# Designing a minibinder for an Impact N-terminal domain-containing protein

The target is an Impact N-terminal domain-containing protein from Bacteroidota.

Target sequence: MTDAYLTIASEAQGEYKEKGSKFMAYAYPIQDEEMFEFYLDRLKSLHPKARHHCYAYKLGLDMNRYRINDDGEPSGTAGKPILGQIQSYNLTDVLVVVVRYFGGTKLGATGLIRAYKEATQDALNHAEIVEKYLTAEYELNFGYEQMGHILNILKEIDVEIIHKAFEANCYVKIEVRLSKEVNLIHTLKAKLLGKTMEEVTPDTVIPFCSIDRIKA

Starting binder: MDEEDYYENIEDLSEENQEELAEDFKKAGVTTEEQIQEYLDEYVKVIGLSPAQYKVFYEVFLKYFQ

The predicted pose of the binder on its target:
């Protein structure tokens, strides 16, 4: 199972100019359509007089979770070239919006395709491309007397703790790569009980710590 | 500035290019002199219109919206 993918670490910008027209590309890391809507709306506020806010985004590893929009440009001249650059960089979880200011001389369909491609490419060339992983989340709940034991074991197995609260109830939320999930949870249970891996099964209950999977 | 971007007079823009610019004004809701001034100020900020080009854009506005 592949659980790794490439995305961008933070916002990046690019531009392309031809025949006086300027194409301003904005690349954003996004994790869902709500973030897409937020960034698109913000960018429209920055460029309220621009006629075209063309975009493409791709989310996750699902081939069908993408969107393109030509926003009044001739069909296929903007959104498709933008998505093509996202795909050629093997990126997902990214939105690119390209804003065009017309400079007085039309580029034609071929020129527009090239301009949207080049502007997007410029933005992605300025981006910090990073590798990320699909993960599952687990909640651990335990009494405060177990805190040192549990935290030491979590440190030993080098698991990512994404949230913790030590009040009346002790609560830790961890994040686990999907490709490593089965082995890591098996190891966690064995270490918590002081047992070998052969003495533990997926159904093994830890009497002093609940371990609940909350996100897949 | 290269020869492809050069124009100093409205006649240097084809009717097709003038119409394209007018559609941009229409989409932006530009109908008053104050609005065209705001619109062109954004263009100067973004693409750096020369004084002549600014004047041409303004003349296209007058042609298509007056």
């Amino acid at each position: 199972m592949t659980d790794a993918y490439l995305t961008i670490a933070s916002e990046a910008q690019g531009e392309y100019k031809e025949k006086g027209s300027k194409f301003m590309a904005y690349a954003y890391p996004i994790q869902d359509e709500e973030m897409f809507e937020f960034y698109l709306d913000r960018l429209k506020s920055l460029h309220p007089k621009a006629r075209h806010h063309c975009y493409a985004y791709k989310l996750g590893l699902d081939m069908n979770r993408y969107r393109i929009n030509d926003d009044g440009e001739p069909s296929g001249t903007a959104g498709k070239p933008i998505l093509g650059q996202i795909q050629s960089y093997n990126l997902t979880d990214v939105l690119v919006v390209v804003v065009r200011y017309f400079g007085g001389t039309k580029l034609g369909a071929t020129g527009l395709i090239r301009a949207y491609k080049e502007a997007t490419q410029d933005a992605l060339n300025h981006a910090e491309i990073v590798e990320k992983y699909l993960t599952a989340e687990y909640e651990l709940n335990f009494g405060y007397e177990q805190m040192g034991h549990i935290l030491n074991i979590l440190k030993e197995i080098d698991v990512e703790i994404i949230h913790k609260a030590f009040e009346a109830n002790c609560y830790v939320k961890i994040e686990v790569r999907l490709s490593k999930e089965v082995n890591l949870i098996h190891t966690l249970k064995a270490k918590l009980l002081g047992k070998t891996m052969e003495e533990v099964t997926p159904d093994t209950v830890i009497p002093f710590c609940s371990i609940d999977r909350i996100k897949a | 500035m290269d020869e492809e971007d050069y124009y100093e007079n409205i006649e240097d823009l084809s009717e097709e290019n003038q119409e394209e610019l007018a559609e941009d004004f229409k989409k932006a809701g530009v109908t008053t002199e104050e609005q065209i001034q705001e619109y062109l100020d954004e263009y100067v900020k973004v693409i750096g219109l020369s004084p002549a080009q600014y004047k041409v854009f303004y003349e296209v506005f007058l042609k298509y919206f007056q």

All structures and binding outcomes here are computed predictions, not measurements.

## N17Y/K27I

Problem: In the binder's first helix, Asn17 hydrogen-bonds to the backbone of target Gly104 and Lys106, while Lys27 rests against target Arg51. What happens when both become more hydrophobic?

Solution: The mutant is predicted to be strongly deleterious, and no reliable bound structure emerges. Tyrosine may fit poorly where a small amide meets the target backbone, though either substitution could be responsible.

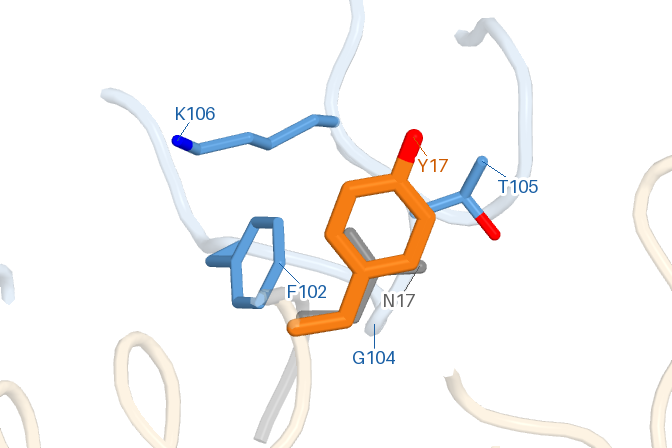
N17Y, with the old side chain gray, the new one orange, and target Phe102, Gly104, Thr105 and Lys106 blue. Throughout, dashed lines are the polar contacts of just the one model drawn; the discussion ignores those that don't recur across predictions.

## E3D/A28F/Y43M

Problem: Binder Glu3 has no stable contact, and first-helix Ala28 only grazes target Lys49. Second-helix Tyr43 touches target Tyr101 and hydrogen-bonds to the target's Phe102 backbone. Does redistributing their bulk help?

Solution: The combination is predicted to be beneficial and is carried forward. Phe28 covers target Lys49 and Ala50, while Met43 keeps the packing without the hydrogen bond. Added nonpolar contact may outweigh the polar losses.

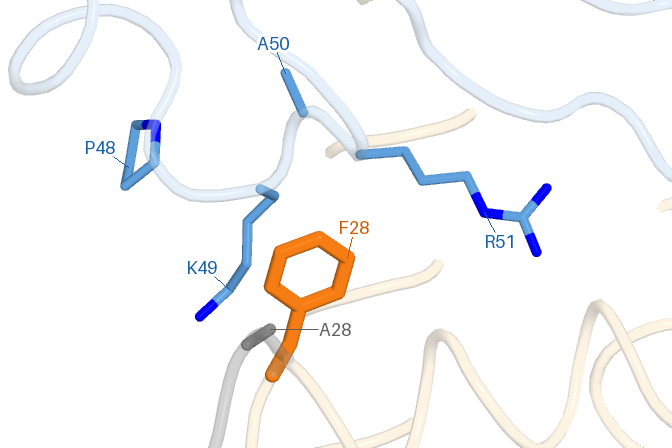
A28F beside target Pro48, Lys49, Ala50 and Arg51.

## L13V/E16A/I47P

Problem: Binder Leu13 brushes target Gly104 and Thr105, Glu16 forms a salt bridge with target Lys106, and Ile47 contacts target Lys17, Lys22 and Tyr101. Can smaller residues serve?

Solution: The predicted effect is strongly deleterious, and the binder cannot be placed with confidence. Proline may distort the second helix, and alanine cannot form the salt bridge.

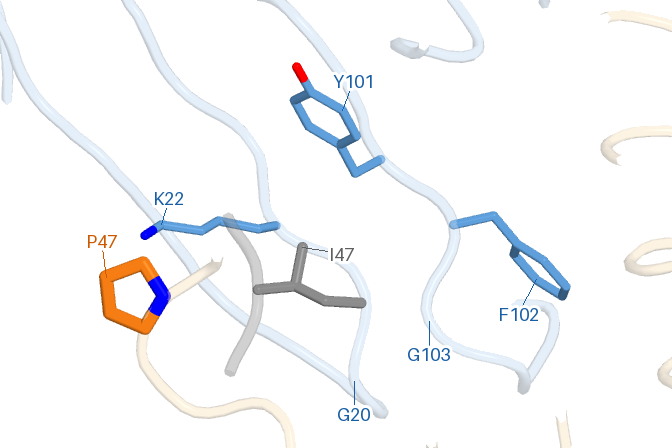
I47P overlaid on the earlier design's pose, near target Lys22, Tyr101 and Phe102.

## N17D/F28H/Y54R

Problem: Binder Asn17 hydrogen-bonds to the target's Lys106 backbone, Phe28 covers target Lys49 and Ala50, and third-helix Tyr54 has no lasting contact. How do more polar replacements fare?

Solution: They are predicted to be deleterious. Asp17 touches only target Thr105, and His28 only target Lys49. The lost hydrogen bond and thinner packing are plausible causes.

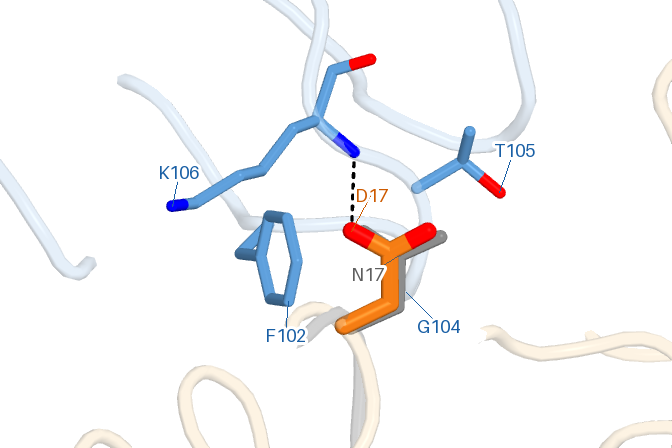
N17D near target Gly104, Thr105 and Lys106.

## D5K/D24T/V46F

Problem: Binder Asp5 touches target Lys19, Asp24 pairs with target Arg51, and second-helix Val46 leans on target Tyr101. What follows from removing two acids and adding a ring?

Solution: This mutant is predicted to be deleterious. Phe46 also reaches target Met24 and His47, but Lys5 loses contact and Thr24 replaces a salt bridge with a hydrogen bond. Less negative charge may suit this basic surface poorly.

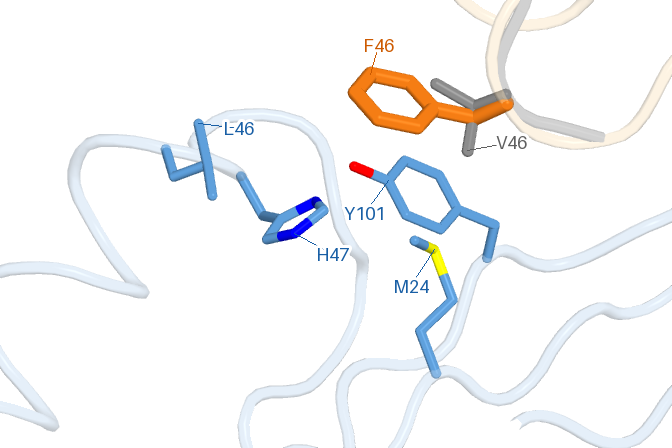
V46F among target Met24, Leu46, His47 and Tyr101.

## K27Y/V46I

Problem: In the best design so far, Lys27 hydrogen-bonds to the target's Arg51 backbone. Val46 touches target Tyr101 and bonds through its own backbone to target Lys22. What do tyrosine and isoleucine offer?

Solution: The pair is predicted to be strongly beneficial, and both are kept. Tyr27 lies against target Arg51, while Ile46 preserves valine's contacts. An aromatic ring suits arginine's flat, charged group, and an extra carbon may tighten packing, but their contributions cannot be separated.

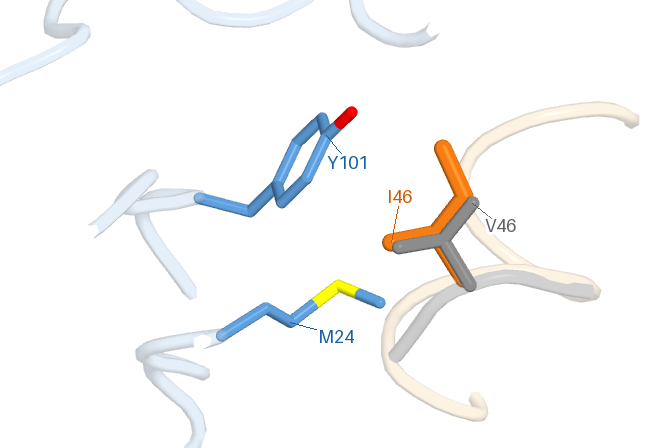
V46I beside target Met24 and Tyr101.

## Y7S/I46Y

Problem: Tyr7, in the binder's opening loop, hydrogen-bonds to the target's Gly103 backbone and covers target Gly104. Ile46 meets target Tyr101. What if the first shrinks and the second grows?

Solution: A strongly deleterious effect is predicted. Ser7 loses both contacts, while Tyr46 adds target Met24 and His47. Serine is probably too short to reach, and the new ring may fit awkwardly.

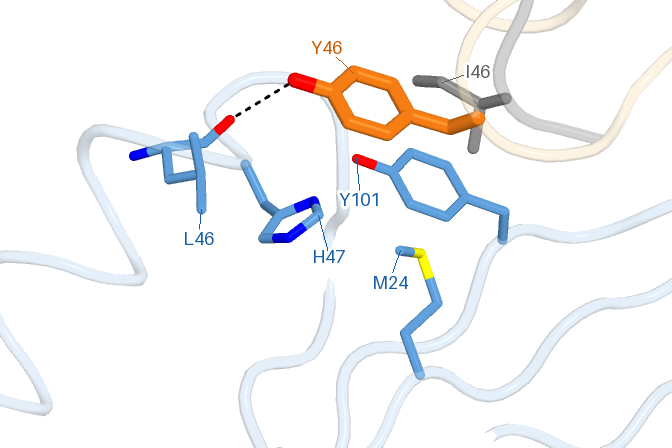
I46Y with target Met24, His47 and Tyr101.

## D5Y/Y39W

Problem: Binder loop residue Asp5 touches target Lys19, and second-helix Tyr39 touches target Lys49. Do larger, aromatic side chains make a difference?

Solution: The substitutions are predicted to be neutral and are not kept. Both contacts persist, and Tyr5 adds target Thr105, apparently to little advantage.

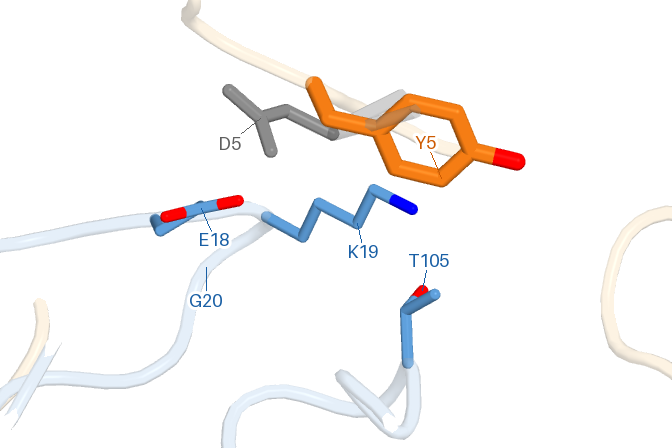
D5Y near target Lys19 and Thr105.

## L13Y/E20D

Problem: Binder loop residue Leu13 skims target Gly104 and Thr105, while first-helix Glu20 lies against target Phe102 and Lys106. Is it useful to enlarge one and shorten the other?

Solution: The change is predicted to be deleterious. Tyr13 settles on target Gly104 and Asp20 gains a salt bridge to target Lys106, but binder Tyr7 loses its contacts. The two tyrosines may compete for the same stretch of target.

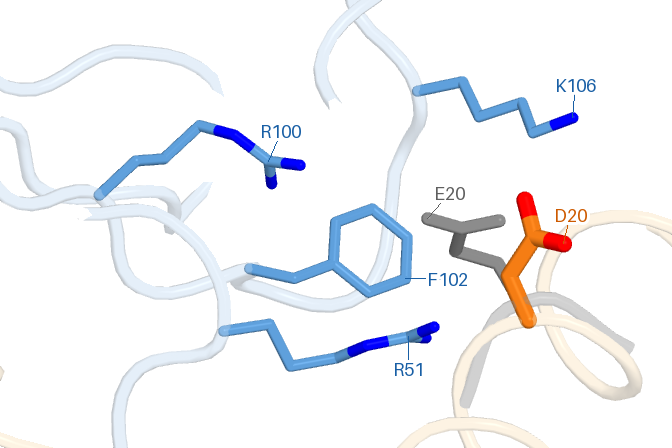
E20D among target Arg51, Arg100, Phe102 and Lys106.

## Y6L/E23D

Problem: Binder Tyr6, in the opening loop, has no stable contact, and first-helix Glu23 hardly reaches target Arg51. What can smaller side chains do here?

Solution: They are predicted to be beneficial and join the best design so far. Leu6 rests on target Lys19, and Asp23 forms a salt bridge with target Arg51. Packing along lysine's hydrocarbon stem, charge pairing, or both could explain the gain.

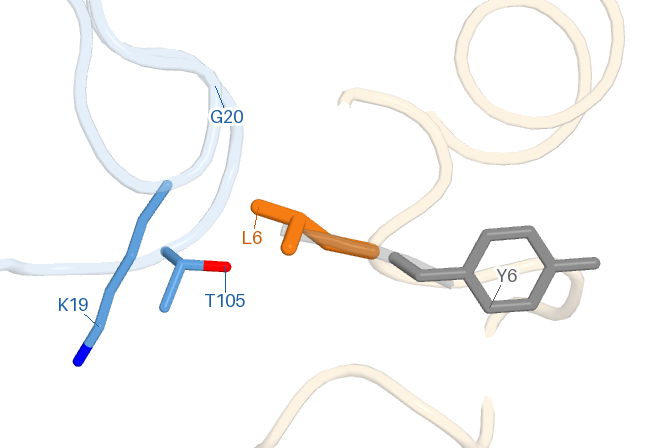
Y6L beside target Lys19, Gly20 and Thr105.

## M43Y/I47L

Problem: In the binder's second helix, Met43 touches target Lys49 and Tyr101, and Ile47 contacts target Lys17, Lys22 and Tyr101. How do tyrosine and leucine compare?

Solution: The prediction is neutral, so Met43 and Ile47 stay. The replacements keep these contacts, and Tyr43 adds a hydrogen bond to the target's Lys49 backbone. Both sites seem to accept more than one sizeable side chain.

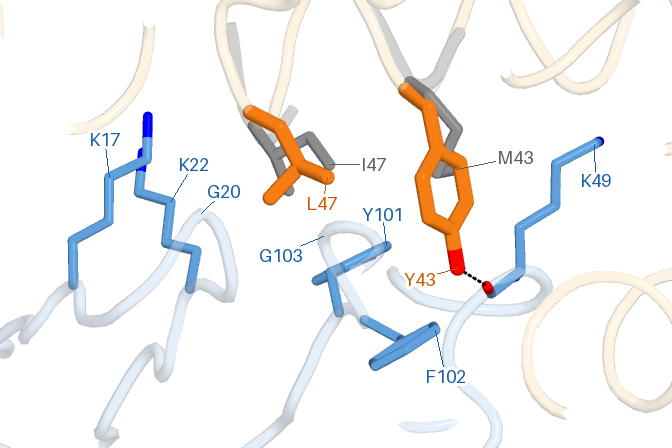
M43Y/I47L with target Lys17, Lys22, Lys49 and Tyr101.

## Y27K/I46V/F57W

Problem: Binder Tyr27 meets target Arg51, Ile46 meets target Tyr101, and third-helix Phe57 covers target Gly103 and Gly104. What comes of two reversions and a larger ring?

Solution: Together they are predicted to be deleterious. Lys27 trades packing for a hydrogen bond to the target backbone, Val46 keeps its partners, and Trp57 touches only target Gly103. Binder Asp23 and Phe28 also release target Arg51, suggesting that a looser hold there contributes.

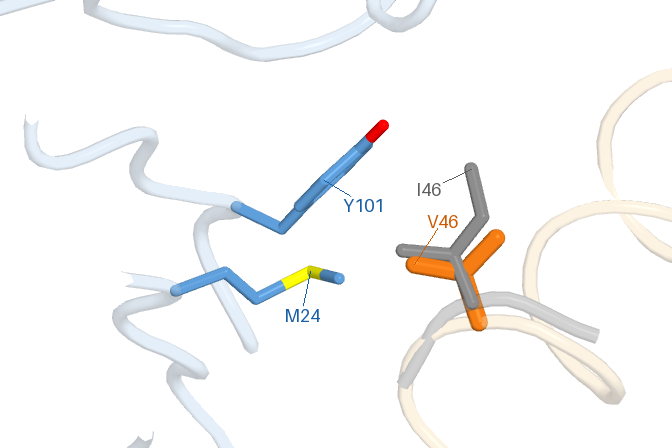
I46V next to target Met24 and Tyr101.

## E4W/Y27D

Problem: Binder loop residue Glu4 now lacks a stable contact, while Tyr27 lies on target Arg51. Would a ring in the loop and an acid facing the arginine help?

Solution: This pair is predicted to be strongly deleterious. Trp4 reaches target Lys17, Gly20, Ser21 and Lys22, and Asp27 forms a salt bridge with target Arg51 as binder Asp23 loses its own. The contacts alone do not explain so large a drop.

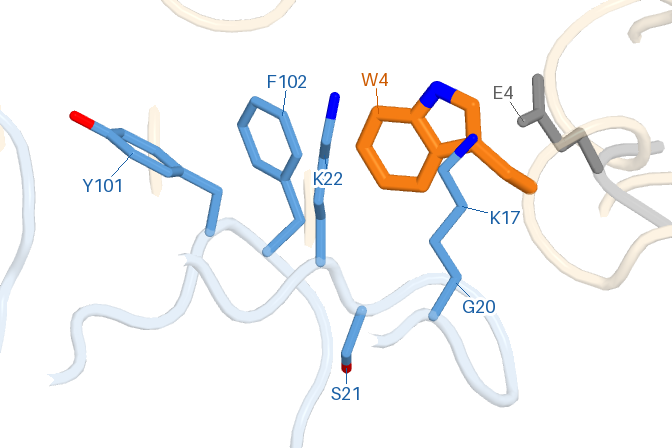
E4W near target Lys17, Gly20, Ser21 and Lys22.

## D24E/F28N

Problem: Binder Asp24 pairs with target Arg51, and Phe28 spans target Lys49, Ala50 and Arg51. How do a longer acid and a small amide perform?

Solution: The mutant is predicted to be neutral and is set aside. Glu24 keeps the salt bridge and adds packing against target Arg51 and Phe102, while Asn28 hydrogen-bonds to the target's Lys49 backbone. These gains may offset the missing ring.

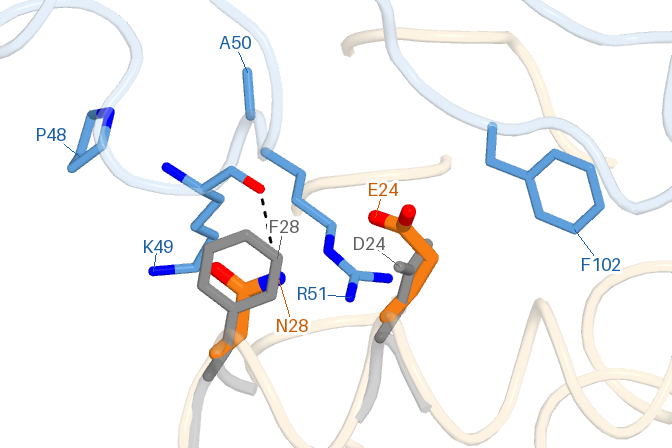
D24E/F28N beside target Lys49, Ala50, Arg51 and Phe102.

## L6Y/Y27E

Problem: Binder Leu6 rests on target Lys19, and Tyr27 on target Arg51. What happens with tyrosine back in the loop and glutamate in the helix?

Solution: The effect is predicted to be deleterious. Neither new residue holds a contact, and binder Asp23 loses its salt bridge, so losses at both sites probably contribute.

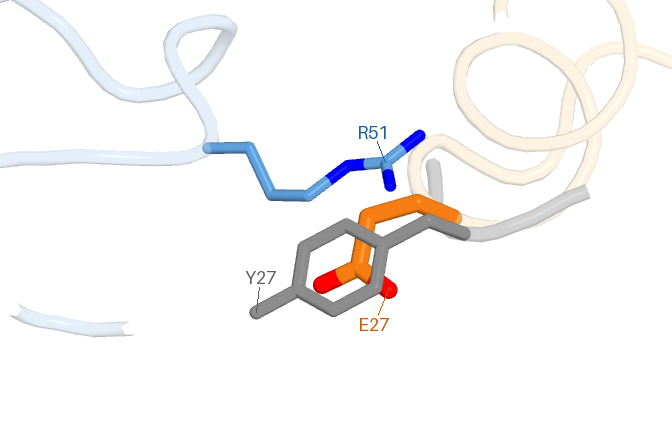
Y27E with target Arg51.

## Y27E/I46Y

Problem: Binder Tyr27 and Ile46 lie against target Arg51 and Tyr101, respectively. How does the same glutamate fare alongside a second-helix tyrosine?

Solution: A deleterious result is predicted. Glu27 touches target Arg51 without a salt bridge, and binder Asp23 loses its own. Tyr46 reaches target Met24 and His47, which apparently does not compensate.

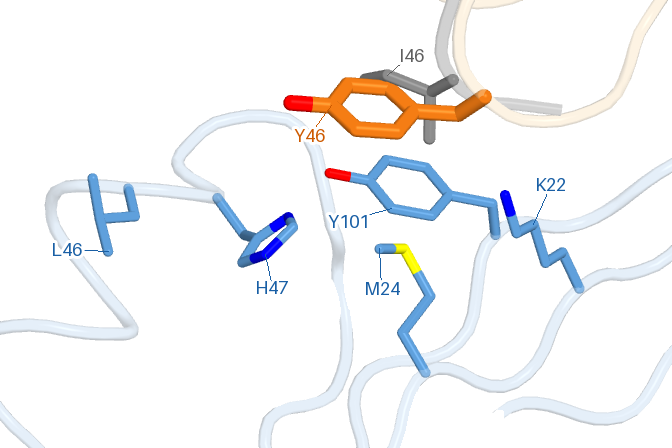
I46Y among target Lys22, Met24, His47 and Tyr101.

## N17D/F28W

Problem: Binder Asn17 hydrogen-bonds to the backbone of target Gly104 and Lys106, and Phe28 covers target Lys49 through Arg51. Can an acid and a larger ring take over?

Solution: They are predicted to be strongly deleterious. Trp28 keeps the same partners, but Asp17 loses the bond to target Gly104, plausibly because aspartate lacks the amide's hydrogen donor. Binder Glu16 also loses its salt bridge and Tyr39 its packing, and tryptophan's bulk may share the blame.

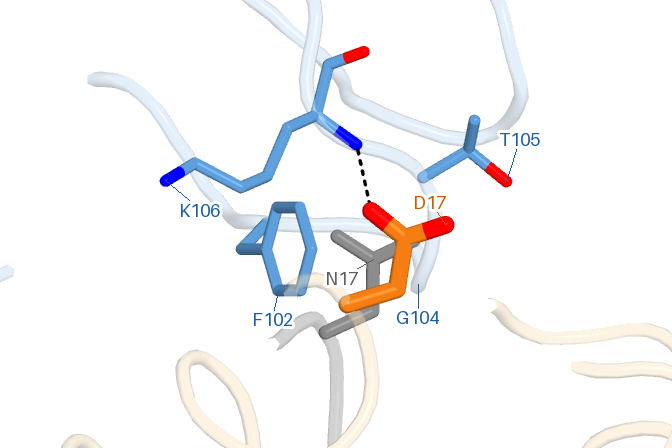
N17D beside target Phe102, Gly104, Thr105 and Lys106.

## L6K/M43G/I46V

Problem: Binder Leu6 touches target Lys19, Met43 meets target Lys49 and Tyr101, and Ile46 shares that tyrosine. What does reducing their hydrophobic bulk do?

Solution: The mutant is predicted to be strongly deleterious. Lys6 and Gly43 lose contact, while Val46 keeps its partners. Charge repulsion at Lys6 is plausible, and glycine both removes packing and may loosen the helix.

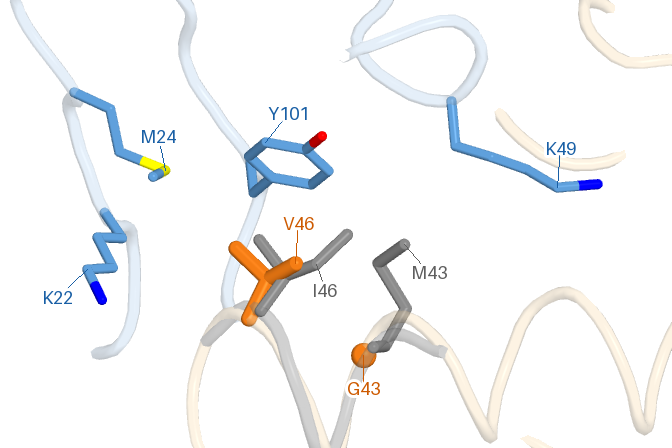
M43G/I46V near target Lys22, Met24, Lys49 and Tyr101.

## What this target wants from a binder

The overall best design carries E3D/Y6L/E23D/K27Y/A28F/Y43M/V46I. It is predicted to bind far better than the start, with a confidently modelled interface.

Final binder: MDDEDLYENIEDLSEENQEELADDFKYFGVTTEEQIQEYLDEMVKIIGLSPAQYKVFYEVFLKYFQ

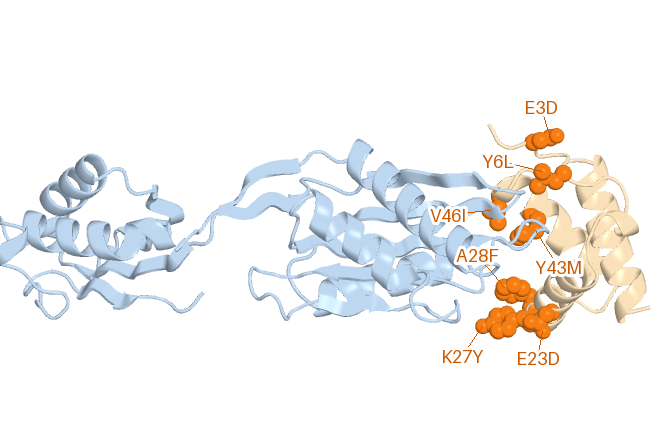
The final complex, with the target pale blue, the binder pale orange and side chains that differ from the start as orange spheres.

The predictions favor surrounding target Arg51 with acids at binder positions 23 and 24 and tyrosine at 27. Binder Phe28 covers the adjoining target loop, although asparagine is tolerated there alongside Glu24.

Around target Tyr101, they favor methionine or tyrosine at binder position 43, isoleucine at 46, and isoleucine or leucine at 47. Along the target loop from Phe102 to Lys106, they favor keeping the binder's Asn17 amide, the Tyr7 and Phe57 rings, nonpolar Leu21, and acidic Glu16 and Glu20. Binder Leu6 supplies a nonpolar partner for target Lys19.

The predictions disfavor mutants that replace binder Tyr27 or carry serine at 7, aspartate at 17, glycine at 43, an aromatic ring at 46 or proline at 47. Because every mutant combines substitutions, these preferences for individual positions remain inferences.